# A helical minibinder against a DUF982 protein

The starting design is a 92-residue helical minibinder that lays its third helix across a DUF982 domain-containing protein from Hyphomicrobiales. The structures and binding outcomes here are all computed predictions, with nothing measured.

Target: MQQQDRPEASQIVWLTPVDLHIEGQGHRILRGPCDALCYLVHEWSSIHGLYYERAKQSCIEALHHTRCAEEARRDVLSAVEHSADQTSH

Starting design: MEEILKRLIKLFKEAGFNKNIINIFIKFYQDSGSLEAAFAYLIALVEINENEANDEQKEILKKLRSELKRYYRRYRRRRRRRRRRRRRRRRR

In silico complex, binder last:
Amino acid sequence: MQQQDRPEASQIVWLTPVDLHIEGQGHRILRGPCDALCYLVHEWSSIHGLYYERAKQSCIEALHHTRCAEEARRDVLSAVEHSADQTSH
Amino acid sequence: MEEILKRLIKLFKEAGFNKNIINIFIKFYQDSGSLEAAFAYLIALVEINENEANDEQKEILKKLRSELKRYYRRYRRRRRRRRRRRRRRRRR
């Protein structure tokens, strides 16, 4: 088997960036798992539920080339969506 | 900066992480020119491994996480100091 194509971790990008609309701060653009980890670790203010932990894991696995980067994108979106739902009645 | 990286790499090796993880960390630093992304990666990695660790490994990982947060805060403080003032303080 040929050696893998291995884009550097910071260069792994999604086909479509995640565009987060954060009230009071405008748009936060996540271009790939690296941007997403910065958001999840340094900028996340909600509780750490199961979707948050899954997103963090998936991004790490994408950076290690053991998970498809597009799967990590879906997991990040799920974490964001479920954090918004936590405030619904 | 580079001294902090060497210390972090040593701590990660002592905690049992393999060299592929260290290479990813180095690439984050080299590519971004910033430790912000590298610290996010390292902190997330430690937290994920902490979830599956036995009691002994958890203590090592908690110590590592504490050290990471300490270095990151120092890093941010140093960057703010460098941009804080104009160079009015130079009197010649």
């Amino acid at each position: 088997m040929q050696q893998q194509d291995r884009p550097e971790a910071s260069q792994i990008v999604w086909l479509t960036p995640v565009d987060l609309h954060i009230e009071g701060q405008g748009h936060r653009i996540l271009r790939g798992p690296c941007d997403a980890l910065c958001y999840l670790v340094h900028e996340w203010s909600s509780i750490h539920g199961l979707y948050y932990e899954r997103a963090k894991q998936s991004c790490i696995e994408a950076l290690h080339h053991t998970r498809c980067a597009e799967e990590a994108r879906r997991d990040v979106l799920s974490a964001v969506e479920h954090s918004a739902d936590q405030t619904s009645h | 900066m580079e001294e902090i990286l060497k210390r972090l790499i040593k701590l990660f090796k002592e905690a049992g992480f393999n060299k592929n993880i260290i290479n990813i960390f180095i690439k984050f630093y080299q590519d971004s020119g910033s430790l912000e992304a590298a610290f996010a990666y390292l902190i997330a990695l430690v937290e994920i491994n902490e979830n599956e660790a036995n009691d002994e490994q958890k203590e090592i990982l908690k110590k590592l996480r504490s050290e990471l947060k300490r270095y990151y805060r120092r890093y941010r403080r140093r960057r703010r100091r460098r941009r804080r003032r104009r160079r009015r303080r130079r009197r010649r």

On helix 3 of the binder, A40 and I43 meet a helical patch of the target formed by L37, C38, V41 and H42. The binder's Y41, A44, L45, E47 and I48 line another helical stretch, from target K56 to H64. Helix 2 reaches target residues E8 to S10, and Y72 on helix 4 rests against target H42. Each mutant is made from the running best and compared with it, and every swap is in the binder.

## Helix 2 and the tail

The binder is changed by F28L, and what follows is a large enhancement in predicted binding. The phenylalanine on helix 2 touches target A9, S10, C34 and L63, whereas leucine keeps only A9 and S10. The shorter reach does not itself explain the gain, but the rigid ring may be too bulky to let the neighboring helices settle. F28L is carried forward.

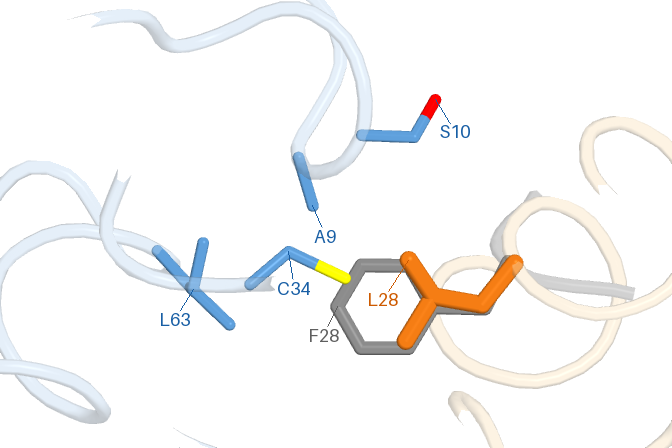
F28L beside target A9, S10, C34 and L63, with the old side chain gray, the new one orange and the target's residues blue. Throughout, dashed lines are the polar contacts of just the one model drawn; the discussion ignores those that don't recur across predictions.

Introduced into the binder, N20R+R90V+R92Q gives an improved predicted affinity. Position 20 is on helix 2 and the other two are in the tail, and none makes a steady contact with the target before or after. The contacts offer no explanation, nor can any one swap take the credit. All three join F28L in the running best.

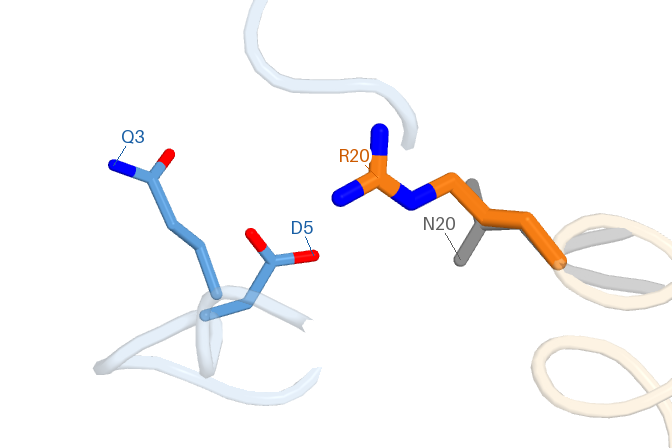
N20R, shown with target Q3 and D5.

## Helix 3 along target K56 to H64

The L45V variant is predicted to bind the target worse. Valine still meets target I60, as leucine does, but elsewhere the binder's I21 loses touch with target H64. A shorter, beta-branched side chain probably fills this hydrophobic spot less well and is less comfortable in a helix. Leucine stays.

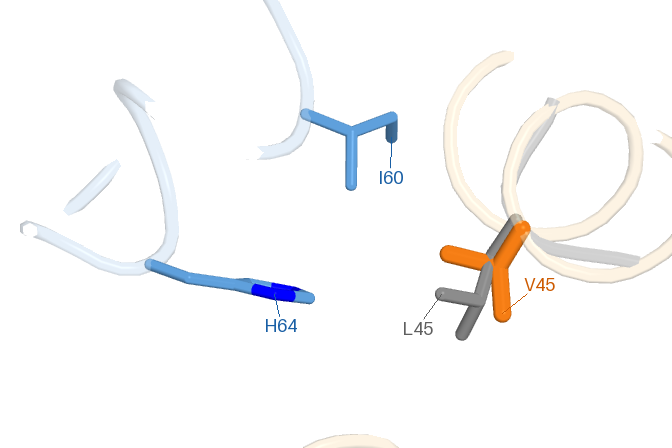
L45V with target I60 and H64.

Following E3R+D31N+I48V, the model expects the target to be bound far worse than by the running best. Position 3, on helix 1, has no steady target contact either way, and asparagine at 31 keeps the aspartate's hydrogen bond to target S10. Valine at 48 holds on to target K56 and Q57 but falls short of I60, while the binder's E36 gains packing against target H42. These modest shifts hardly account for the drop, and the mutant is set aside.

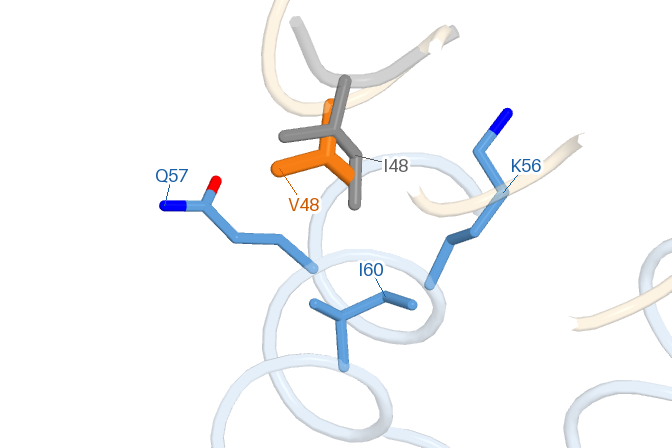
I48V, one swap of the three, with target K56, Q57 and I60.

Judged against the running best, I48V alone confers no real change in predicted binding. Again the contact with target I60 goes, so it appears dispensable at this position. The previous loss therefore probably involves E3R, D31N or the combination; both of those swaps make an already basic binder more positive. The running best keeps I48.

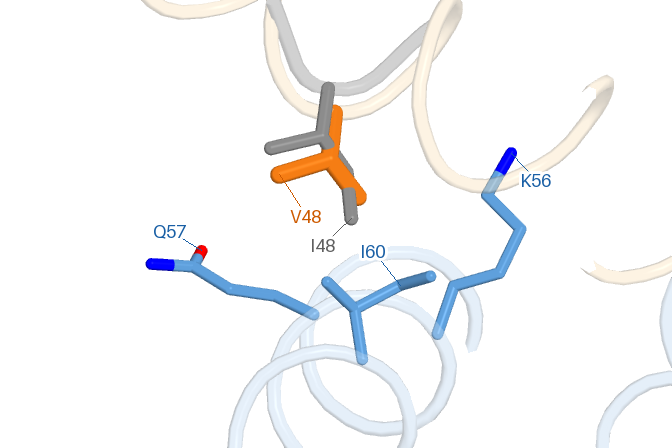
I48V on its own, with target K56, Q57 and I60.

The effect of I21F+L45I+E47D on predicted binding is a large reduction. Each new residue keeps its predecessor's partner on the target: F21 lies against H64, I45 against I60, and D47 forms the salt bridge to K56. The pairings thus leave the loss unexplained. Isoleucine shares valine's beta branch and aspartate is a poorer helix former than glutamate, so helix 3 may suffer, but none of the swaps is isolated and none is kept.

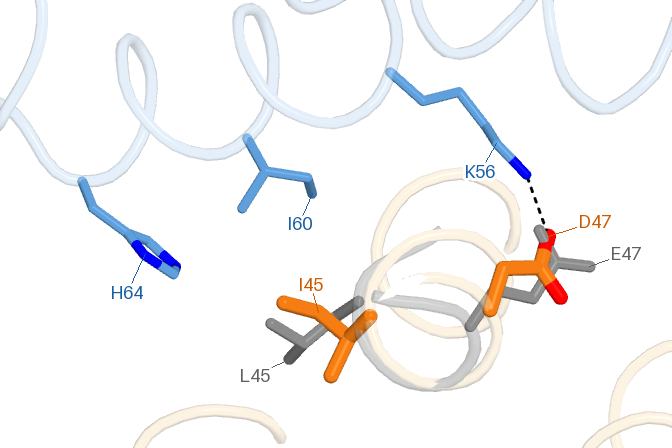
L45I and E47D with target K56, I60 and H64.

## Around target H42 and out to the rim

The binder is next changed by E36P, and the predicted consequence is impaired binding. The backbone at this position, early in helix 3, hydrogen bonds to target H42 with either residue. The cost may lie in proline's constraint on the backbone or in the lost negative charge, though the contacts cannot say. E36 remains.

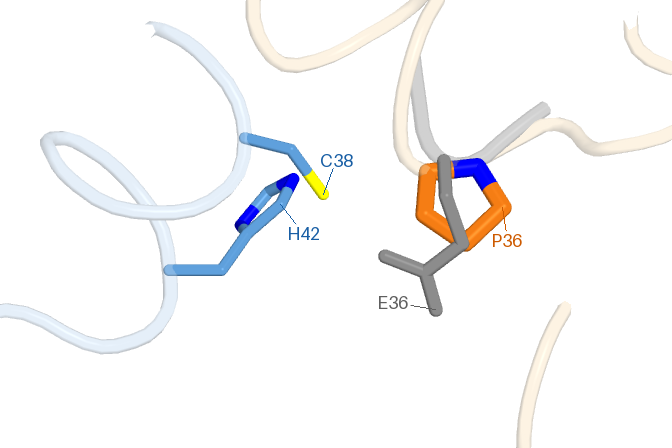
E36P with target C38 and H42.

With R20A+A40N+I48L introduced, predicted affinity is severely compromised. A40 nestles against target L37, C38, V41 and H42, with its backbone hydrogen bonded to H42. Asparagine still hydrogen bonds to H42 but packs only against L37 and C38. Leucine at 48 loses target I60, and position 20 remains without a steady partner.

The binder's I21, K27 and E36 also let go of target H64, E8 and H42, respectively. Such scattered losses suggest that a larger, polar residue at 40 shifts the whole binder, although the other swaps may contribute. The mutant is dropped.

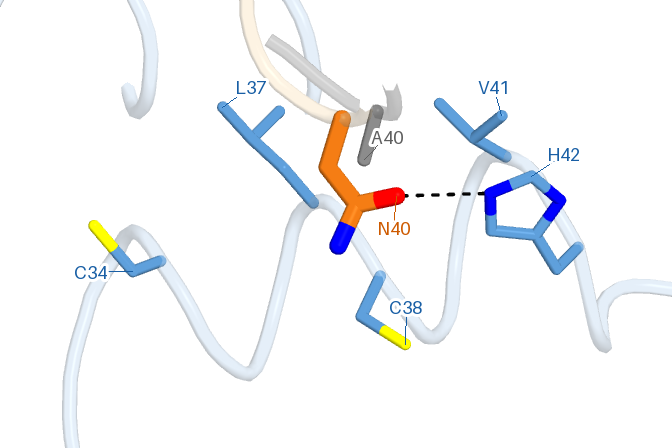
A40N with target C34, L37, C38, V41 and H42.

The E52T variant is expected to bind about as well as the running best. The glutamate, far along helix 3, only grazes target Q57, and threonine makes no steady contact. The binder's I21 also leaves target H64 here at no apparent cost, so that contact is unlikely to explain the L45V result by itself. E52T is not adopted.

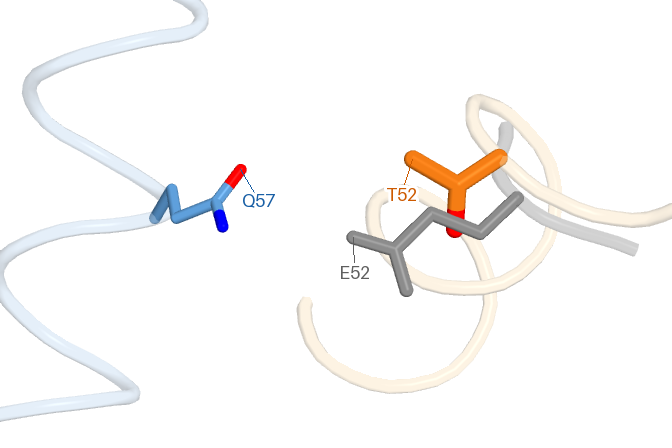
E52T with target Q57.

Following A40E, the target is predicted to be bound far worse than by the running best, and the model can no longer place the binder with confidence. This single swap puts a long, charged side chain where a methyl group sits against target L37, C38, V41 and H42. Crowding and the cost of burying a carboxylate are both plausible causes. Alanine is retained.

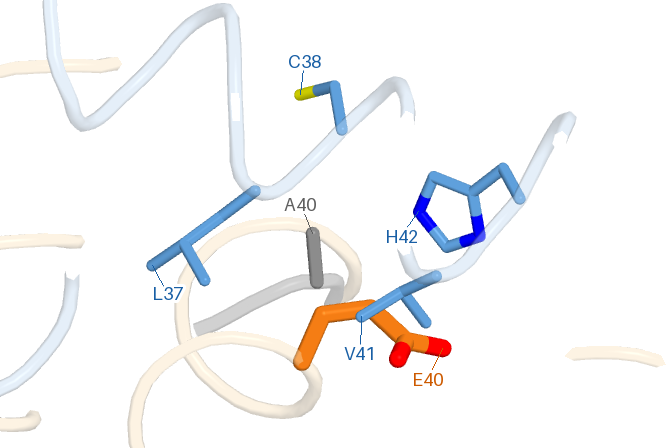
A40E laid onto the earlier design's pose, with target L37, C38, V41 and H42.

Against the running best, F39N+A40Y+Y41H confers greatly diminished binding in the model, with no reliable docking from which to read new contacts. F39 only brushes target H42, but Y41 lies across target I60, L63 and H64 and hydrogen bonds to H64. Histidine would cover less of that surface, and tyrosine at 40 would need far more room than alanine. The effects cannot be separated, and the swaps are discarded.

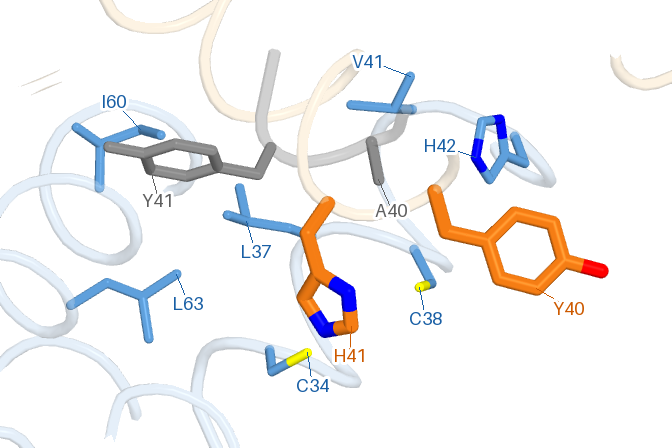
A40Y and Y41H laid onto the earlier design's pose, with target C34, L37, C38, V41, H42, I60 and L63.

The computed effect of I24T+Q30E+L35F on binding is a reduction. I24 on helix 2 lightly touches target A9, L63 and H64, while threonine reaches only A9, and the binder's I21 slips off H64. Positions 30 and 35 have no steady target contact before or after. A thinner hydrophobic rim could be responsible, as could altered packing within the binder. The running best stands.

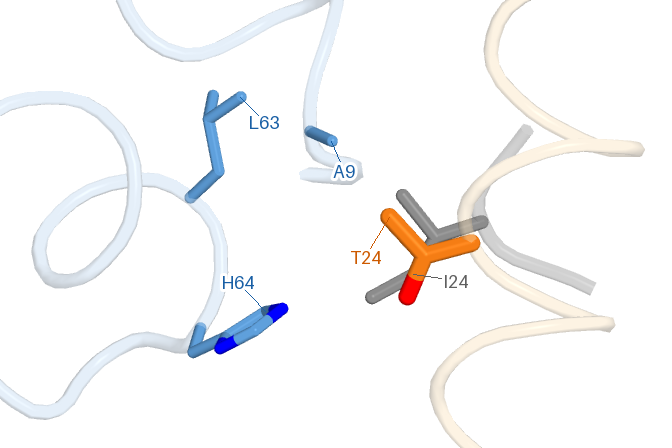
I24T with target A9, L63 and H64.

Changing the binder by A40W+Y41V+I43M brings a severe impairment of predicted binding, and its position on the target becomes uncertain. Tryptophan is probably too large for the alanine's niche, and valine offers neither the ring nor the hydroxyl that Y41 presents to target I60, L63 and H64. Methionine replaces an isoleucine that rests on target V41. The blame cannot be apportioned, and nothing is carried forward.

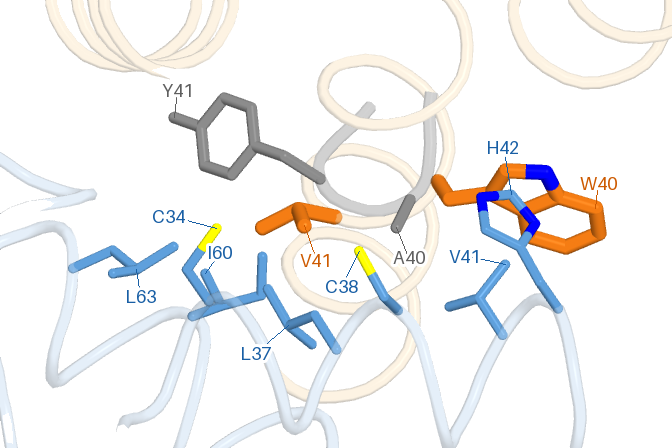
A40W and Y41V laid onto the earlier design's pose, with target C34, L37, C38, V41, H42, I60 and L63.

## The target's cysteine patch and its neighbors

Introduced alone, A37V leaves predicted affinity essentially conserved. Alanine, on helix 3, just skims target C34 and C38, and valine packs properly against both. There seems to be room for a little more hydrophobic bulk here, but filling it earns nothing, so A37 stays.

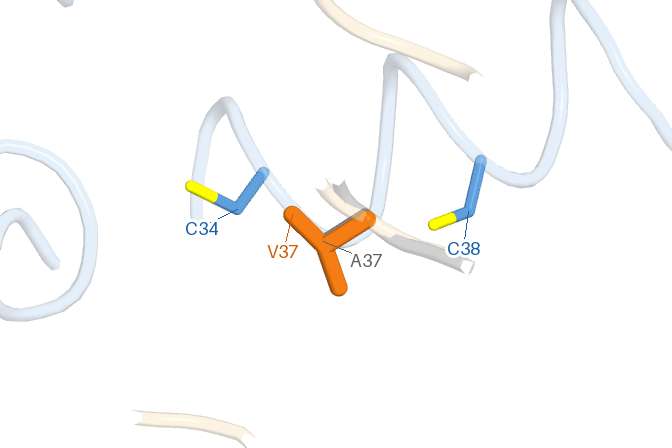
A37V with target C34 and C38.

The K27Q variant binds about as well as the running best in the model. Glutamine keeps the lysine's packing against target E8 and adds hydrogen bonds to S10 and the backbone of A9. At the edge of an interface, such bonds may merely replace bonds to water, and the swap also removes a positive charge near an acidic residue. It is not taken up.

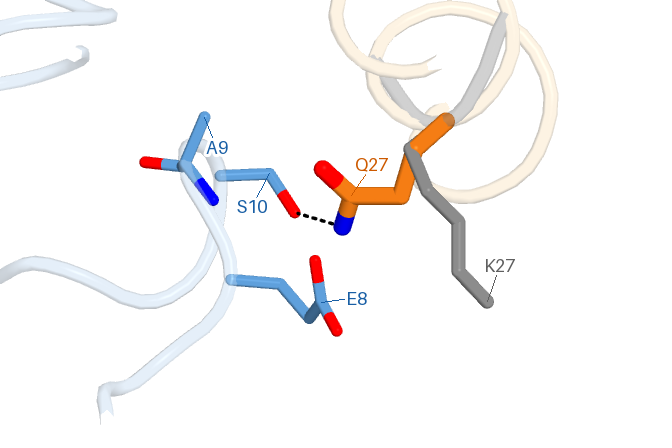
K27Q with target E8, A9 and S10.

Following A40F, binding is expected to be far worse than for the running best. The ring touches target C38 and H42 but loses alanine's contacts with L37 and V41, and the backbone hydrogen bonds from binder positions 36 and 40 to H42 disappear. The binder's I24 replaces I21 against target H64, and its N51 gains a hydrogen bond to target E53, as though the binder has rocked. Since a hydrophobic replacement fares badly just as a charged one does, size is the likely problem. A40 is kept.

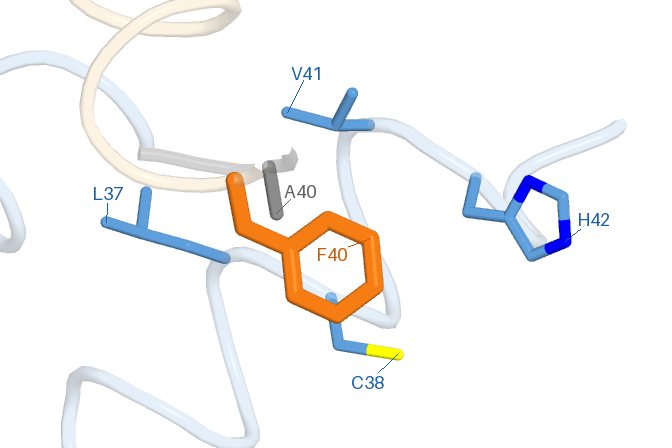
A40F with target L37, C38, V41 and H42.

Judged against the running best, F39T+Y41L+N51R confers much weaker predicted binding, with no trustworthy placement of the binder. F39 and N51 make only glancing contact with target H42 and E53, respectively, whereas Y41 both packs and hydrogen bonds. With A40 intact, the lost tyrosine is the natural suspect, though F39 could also support the binder's own fold. This mutant is set aside.

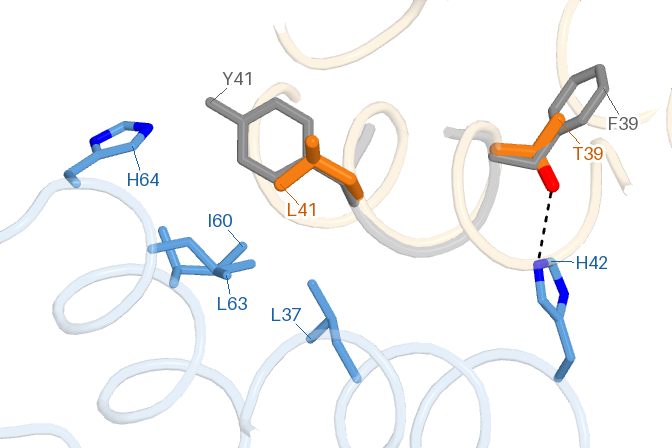
Y41L and F39T laid onto the earlier design's pose, with target L37, H42, I60, L63 and H64.

## What the target wants from a binder

The best design overall is the start plus F28L+N20R+R90V+R92Q. It is predicted to bind far better than the start, through a confidently modelled interface.

Final design: MEEILKRLIKLFKEAGFNKRIINIFIKLYQDSGSLEAAFAYLIALVEINENEANDEQKEILKKLRSELKRYYRRYRRRRRRRRRRRRRRVRQ

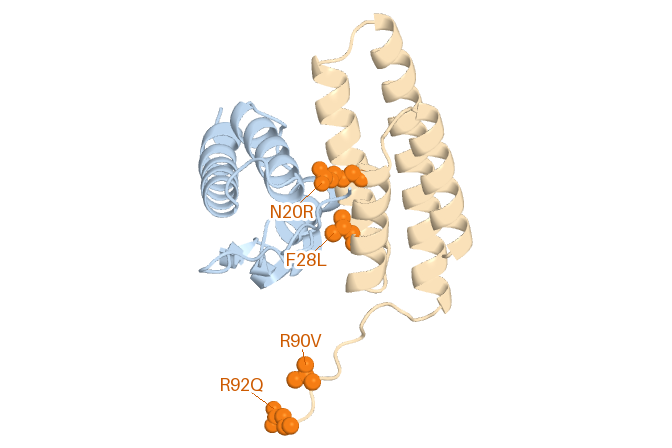
The whole final complex, with the target pale blue, the binder pale orange and the side chains that differ from the start as orange spheres.

The predictions favor a helix that comes very close to target L37, C38, V41 and H42, with alanine at binder position 40 and backbone hydrogen bonds to H42 from positions 36 and 40. Every mutant with a larger residue at 40 fares far worse. Tyrosine at 41 appears to suit target I60, L63 and H64, although it is only ever replaced alongside other swaps. Leucine is preferred to valine at 45, against target I60, and strongly preferred to phenylalanine at 28, against target A9 and S10.

The best design also keeps D31 hydrogen bonded to target S10 and E47 paired with target K56, neither tested singly. Positions 27, 37, 48 and 52 tolerate the modest swaps tried alone, and the added contacts at 27 and 37 bring no predicted gain. The things to avoid are bulk at 28 and especially at 40, proline at 36, a short beta-branched residue at 45 and, more tentatively, giving up the tyrosine at 41.